# Tuning a minibinder against an acetyltransferase

The target is [ribosomal protein bS18]-alanine N-acetyltransferase from Alteromonadaceae.

Target sequence: MKPQFSPLTIQNSDPYFELHKQGQYSPWSRKIFEDCLTKPYFAYSLDHDNQPLGYYIAMTVLDEVTLMDIVVSSAHQGNGFGKSLLQHLLDHCNQNNIQQIWLEVRESNAAAINLYDNAGFILVEQRVNYYPSAKGKEDALIMCCYLG

Starting minibinder: QRIRDRYIRLLVRLFRRNPEMVARQFSKLFGNFELDESGDDEEDEEAFEEALQKLSDEELLELIKALSEQ

Structure prediction before any mutation:
């Protein structure tokens, strides 16, 4: 069976909260994760035969979307699922008259930066020492994809 | 903590695009924010960000929700 996208809701959230905890340096609490599945957020999961492959959480305000979180299961990385998740977000935004998609990413995350660049995101700002890291702090790249 | 920073960045970005609309919503909810009549956008943005830094996470989200209903 092909991987399938589904709305990520509180009812279906357990396996994706596990991915969140494994995929984040500073994971959200369960309460915060669940709060990010209600308005003004939207979220989609990707699964194959009941195996969670990844998800994204985004927020819409006016004609802008902010990508709040995007995670691919560590067991399934390197298979193009990050690209699939990002393309789903782009398609969703185009269908809903969104004009801009914003995200931020650690400067050291070369794979994600390359993915975003290939999808049409451009660097808008670099924020010095924005992220905590194991060795102190790390810069964030603020990127935007302009639609329409 | 990162969610708070995401809210503040989003709100500052919205303020840059629509300063009068965002300032009105802020004032409706929390009061006491006025745009400078001289039109110095950089000073207005810095003042807005300082005002956001005084809000709780819940108040920041409340502003975001109000803007989403516009």
């Amino acid at each position: 069976m092909k991987p399938q996208f589904s709305p990520l809701t509180i009812q279906n959230s357990d396996p994706y909260f596990e991915l969140h905890k494994q995929g984040q340096y500073s994971p959200w609490s369960r309460k915060i994760f669940e709060d990010c599945l209600t308005k003004p957020y939207f979220a989609y999961s990707l699964d194959h035969d009941n195996q969670p492959l990844g998800y994204y959480i985004a927020m819409t305000v006016l004609d802008e979307v902010t990508l709040m979180d995007i995670v691919v299961s560590s067991a399934h990385q390197g298979n193009g699922f990050g690209k699939s998740l990002l393309q789903h977000l782009l398609d969703h935004c185009n269908q809903n008259n969104i004009q801009q998609i914003w995200l931020e990413v650690r400067e050291s995350n070369a794979a994600a930066i390359n993915l975003y660049d290939n999808a049409g995101f451009i660097l808008v700002e670099q924020r010095v020492n924005y992220y905590p890291s194991a060795k102190g702090k790390e810069d964030a790249l603020i990127m935007c994809c302009y639609l329409g | 903590q990162r969610i708070r920073d995401r809210y503040i960045r989003l709100l500052v970005r919205l303020f840059r695009r629509n300063p009068e609309m965002v300032a009105r919503q802020f004032s409706k909810l929390f009061g006491n924010f006025e745009l400078d009549e001289s039109g110095d956008d950089e000073e207005d943005e810095e003042a807005f960000e300082e005002a956001l830094q005084k809000l709780s996470d819940e108040e920041l989200l409340e502003l975001i929700k109000a803007l989403s209903e516009q």

All structures and outcomes here are computed predictions, and none has been confirmed by experiment.

## The first helix beside target E64 and T66

Is the binder mutation R13K a gain or a loss for binding, in your view? Seemingly a large loss in predicted binding. In the binder's first helix, R13 forms a salt bridge with target E64 and rests against target W102. Lysine keeps both contacts, so they don't explain the drop, though arginine's broad, flat tip may suit an acid and an aromatic ring better.

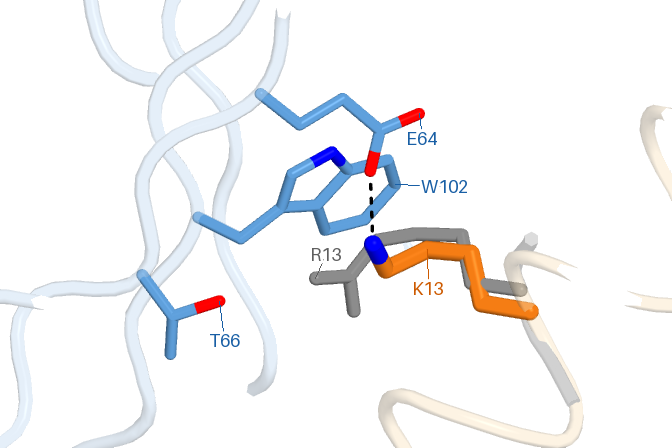
R13K is shown near target E64, T66 and W102, with the old side chain gray, the new one orange and target residues blue. The close-ups each come from a single predicted structure, whose polar contacts are dashed; the text follows the consensus of the predictions, so the two can differ.

Evaluate R13M: better binder, worse binder, or equivalent? A far worse binder is predicted. Methionine has no charge to pair with target E64, and the variant cannot be placed reliably on the target, so its contacts are unknown.

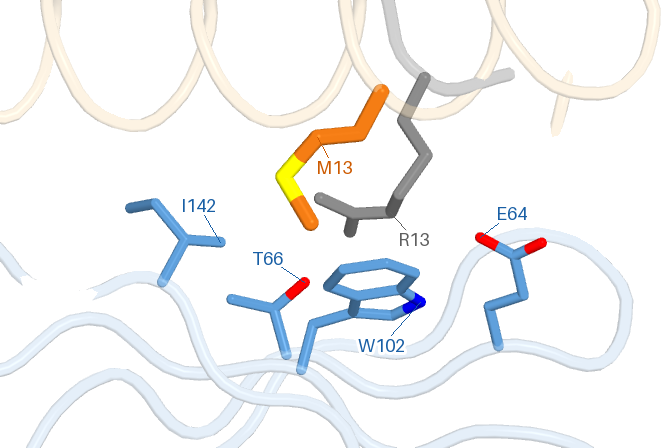
R13M is shown with target E64, T66, W102 and I142.

How do I3V, R13K and L14V together affect recognition of the target? Predicted recognition suffers badly, and no trustworthy arrangement emerges. The valines shorten side chains that touched target W28 and V61, but R13K was already costly alone, so their share is unclear. The starting design remains the current lead.

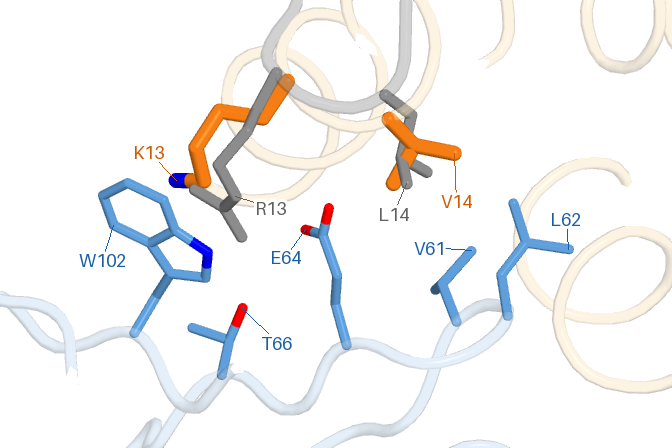
L14V and R13K appear beside target V61, L62, E64 and W102.

Would you call L10I a gain or a loss? The prediction is a gain. L10 only grazes target M59, V61, E64 and T66, whereas isoleucine settles against T66. Branching closer to the backbone may put the same hydrophobic bulk where this target strand can use it. This variant becomes the current lead.

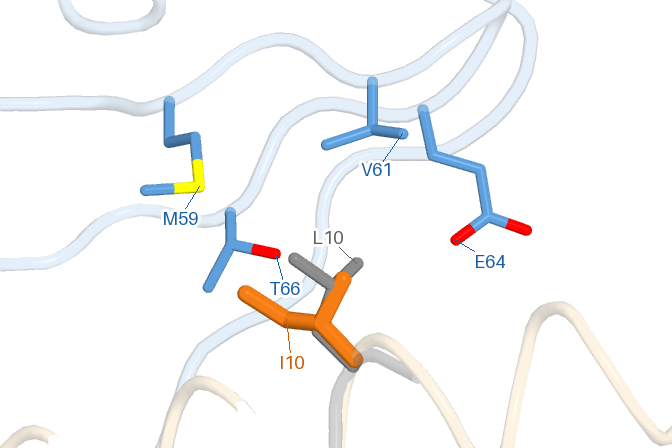
L10I is shown among target M59, V61, E64 and T66.

## Along the first helix, from target Y130 to D63

Does adding Q1D, R9M and N18Y make a better, worse or equivalent binder? A better one, by prediction. R9 lay against target R127, positive beside positive; methionine removes that pairing and nestles against target E104, R127 and Y130. In the loop after the helix, N18 had no lasting contact, while tyrosine meets target L62 and D63 and hydrogen-bonds to D63. D1 merely brushes target S26 and W28. Charge relief and the new loop contacts may both help, though this round cannot separate them. All three mutations join the current lead.

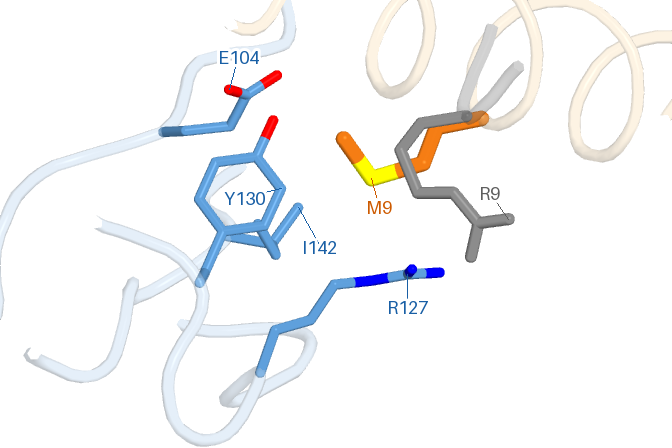
R9M is shown with target E104, R127, Y130 and I142.

What happens to recognition with M9W, R13L and R17Q? It is predicted to suffer greatly. Tryptophan reaches more of the target, including W102 and I142. However, L13 loses the salt bridge to target E64 and a hydrogen bond to T66, and Q17 trades salt bridges with target D63 and E64 for hydrogen bonds. The added bulk apparently cannot make up for the lost charge pairing.

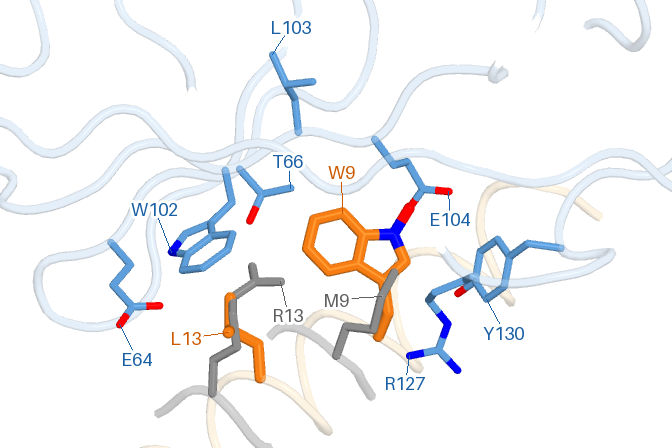
M9W and R13L appear with target E64, T66, W102, E104 and Y130.

Is the R2F, R13F and R17I variant a gain or a loss? Seemingly a heavy loss, with no dependable binding arrangement predicted. The arginines supplied a hydrogen bond to the backbone of target Y130 and salt bridges to target D63 and E64. These hydrophobic replacements can supply neither, which plausibly contributes.

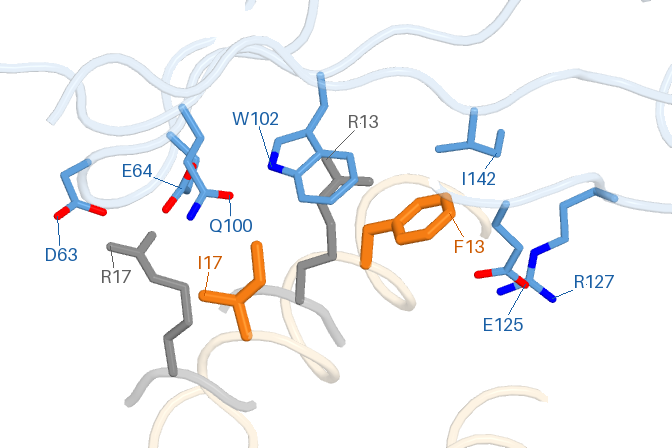
R13F and R17I are shown near target D63, E64, Q100 and W102.

Weigh Y7W, R13N and R17H: better, worse, or equivalent? Worse, as modelled. W7 keeps the hydrogen bond to target Y41 but leaves M59. N13 retains only the contact with target W102, and H17 hydrogen-bonds to target E64 and Q100 in place of its salt bridges. Polar but largely uncharged groups seem a poor substitute at this acidic patch.

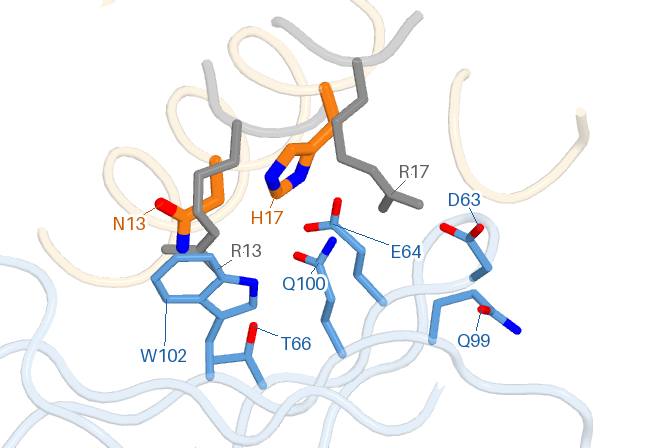
R17H and R13N appear beside target D63, E64, T66, Q100 and W102.

How might R13Y, L14A and I64V change recognition? Computed recognition suffers. Y13 stays against target W102 and finds a hydrogen bond to E125, but gives up E64 and T66. Alanine scarcely reaches target V61, L62 and E64, which L14 covered. In the binder's fourth helix, V64 keeps target V61 and exchanges M59 for P40. Any of these could contribute, and none is kept.

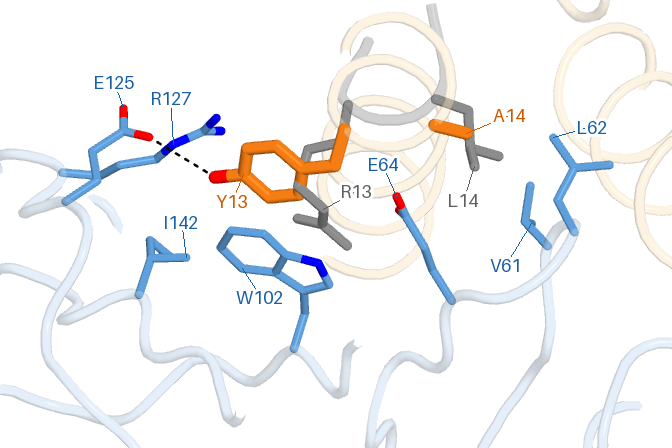
R13Y and L14A are shown with target V61, L62, E64, W102 and E125.

## The amino end, near target W28, M68 and Y131

Would you expect a gain or a loss from I3M, D40S and D57K? A gain is predicted. I3 touched target W28, and the longer, flexible methionine holds that contact while also reaching target M68. Binder positions 40, in a loop, and 57, in the fourth helix, make no persistent target contact before or after. The extra reach may explain the gain, but so might the binder's reduced negative charge. All three mutations enter the current lead.

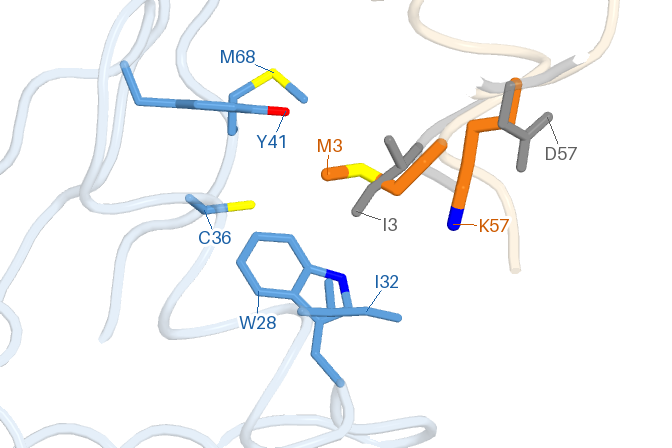
I3M and D57K are shown in a view that includes target W28, I32 and M68.

Does R2H give a better binder, a worse one, or an equivalent? About equivalent, by prediction. Histidine lies against target Y130 and Y131 just as arginine does, suggesting that either flat group suits these rings. The current lead keeps R2.

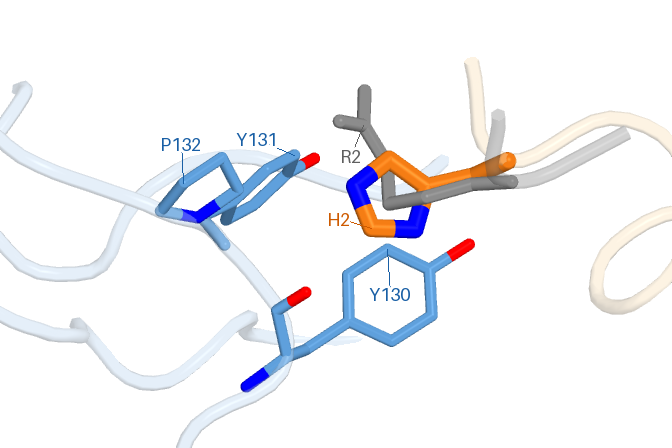
R2H appears beside target Y130, Y131 and P132.

What do R2W, R13Q and S68T do to recognition? Modelled recognition suffers sharply. W2 keeps both target tyrosines and adds a hydrogen bond to the Y130 backbone. Q13 still touches target W102 but loses E64 and T66, while T68, in the fourth helix, swaps a hydrogen bond to the backbone of target T60 for contact with V61. Earlier rounds make the loss of R13 the likeliest cause.

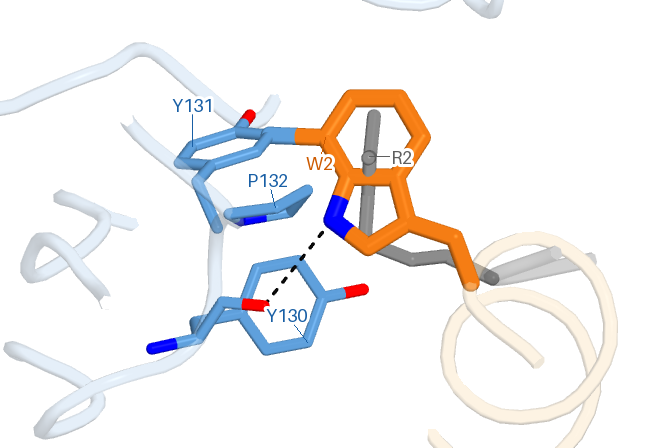
R2W is shown with target Y130, Y131 and P132.

Do R6W, Y7V and R13V amount to a gain or a loss? Seemingly a large loss in predicted binding. R6 hydrogen-bonds to the backbone of target L67 and M68 and forms a salt bridge with E104. Tryptophan stays against M68 and E104, but its only polar link is a hydrogen bond to E104. V7 no longer holds target Y41 or M59, and V13 keeps only target W102. With so many polar links gone together, no single mutation can be blamed.

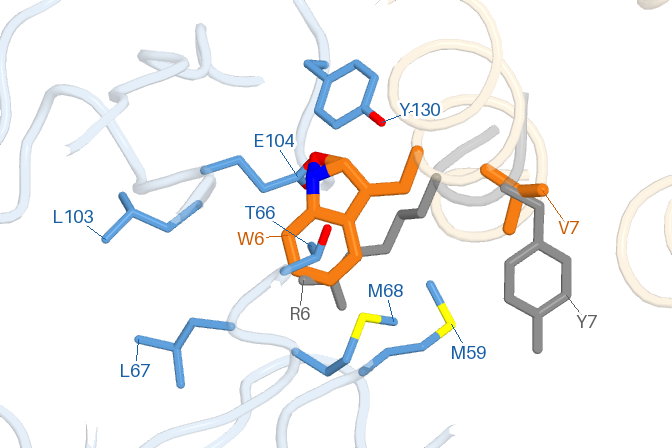
R6W and Y7V appear near target M59, L67, M68 and E104.

## The target's surface from M59 to T66

Evaluate I10F: better, worse, or equivalent? A worse binder is predicted. Isoleucine rests on target T66, and phenylalanine adds M59, V61 and E64. Meanwhile, binder L14 loses target L62 and binder L67 loses target V61. The ring may be too bulky here, nudging other binder residues away even as it touches more itself.

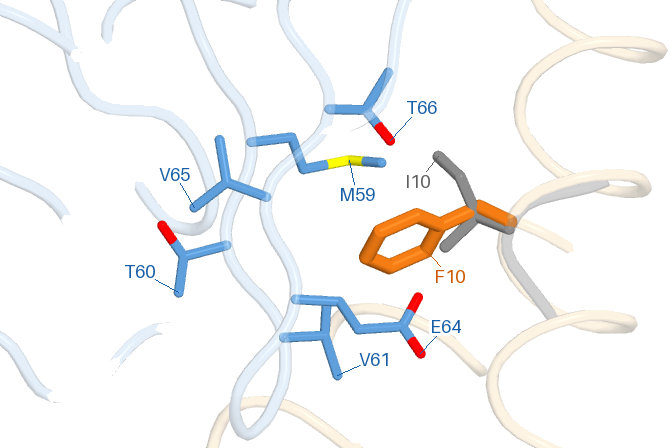
I10F is shown among target M59, V61, E64 and T66.

How does recognition respond to I10Y, R17E and Y18F? It is expected to suffer. Y10 spreads beyond target T66 and hydrogen-bonds to E104, while binder R6 loses its bond to the backbone of target L67. E17 puts a negative charge beside target D63 and E64, where arginine formed salt bridges. F18, lacking the hydroxyl, keeps target L62 but loses D63. Crowding, repulsion and the missing hydrogen bond are all plausible causes.

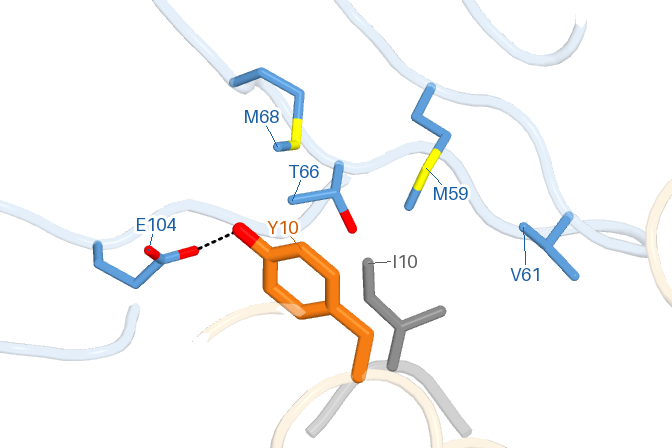
I10Y appears with target M59, T66, M68 and E104.

Is the M3I, L14D and M21V variant a gain or a loss, in your view? Seemingly neither; the prediction is a wash. I3 keeps target W28 but loses M68, and V21, in the second helix, draws back from target L62. D14 still meets target V61 and L62 but brings its negative charge close to E64. These changes look unfavorable, so the contacts don't explain the tie. The current lead stands.

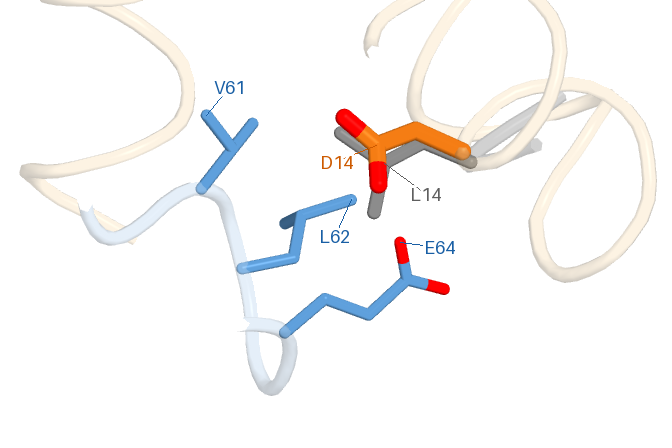
L14D is shown beside target V61, L62 and E64.

## The interface as a whole

The best design overall carries Q1D, I3M, R9M, L10I, N18Y, D40S and D57K. It is predicted to bind far better than the starting design, with a confidently modelled interface.

Final sequence: DRMRDRYIMILVRLFRRYPEMVARQFSKLFGNFELDESGSDEEDEEAFEEALQKLSKEELLELIKALSEQ

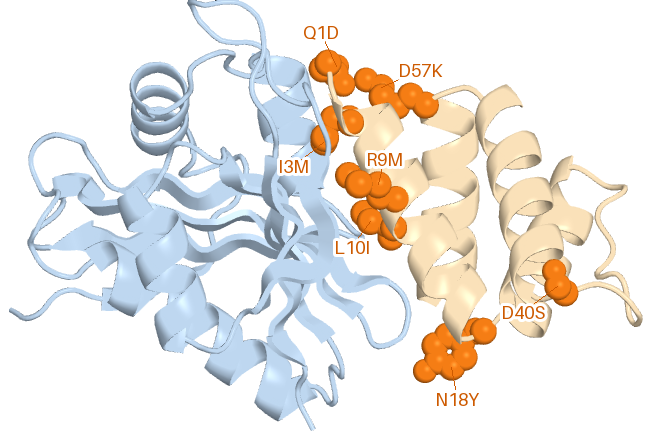
The whole final complex is shown with the target pale blue, the binder pale orange and side chains that differ from the start as orange spheres.

The predictions favor a first helix that presents arginines to the target's acids. The clearest case is binder R13, against target E64, T66 and W102: every variant replacing it fares worse, even lysine alone. Binder R17, beside target D63 and E64, and R6, at target E104 and the nearby backbone, also look worth keeping, as does Y7 at target Y41, though these change only alongside other mutations.

Between the charges, the predictions favor medium-sized hydrophobic side chains. Isoleucine at binder position 10 beats both leucine and phenylalanine. Methionines at 3 and 9 and a hydrogen-bonding tyrosine at 18 belong to improved combinations, without individual proof. Position 2 accepts histidine, and positions 3, 14 and 21 show some latitude. The predictions argue against aromatic bulk at 10, neutral or acidic replacements at 17, and giving up the arginine salt bridges for a broader area of contact.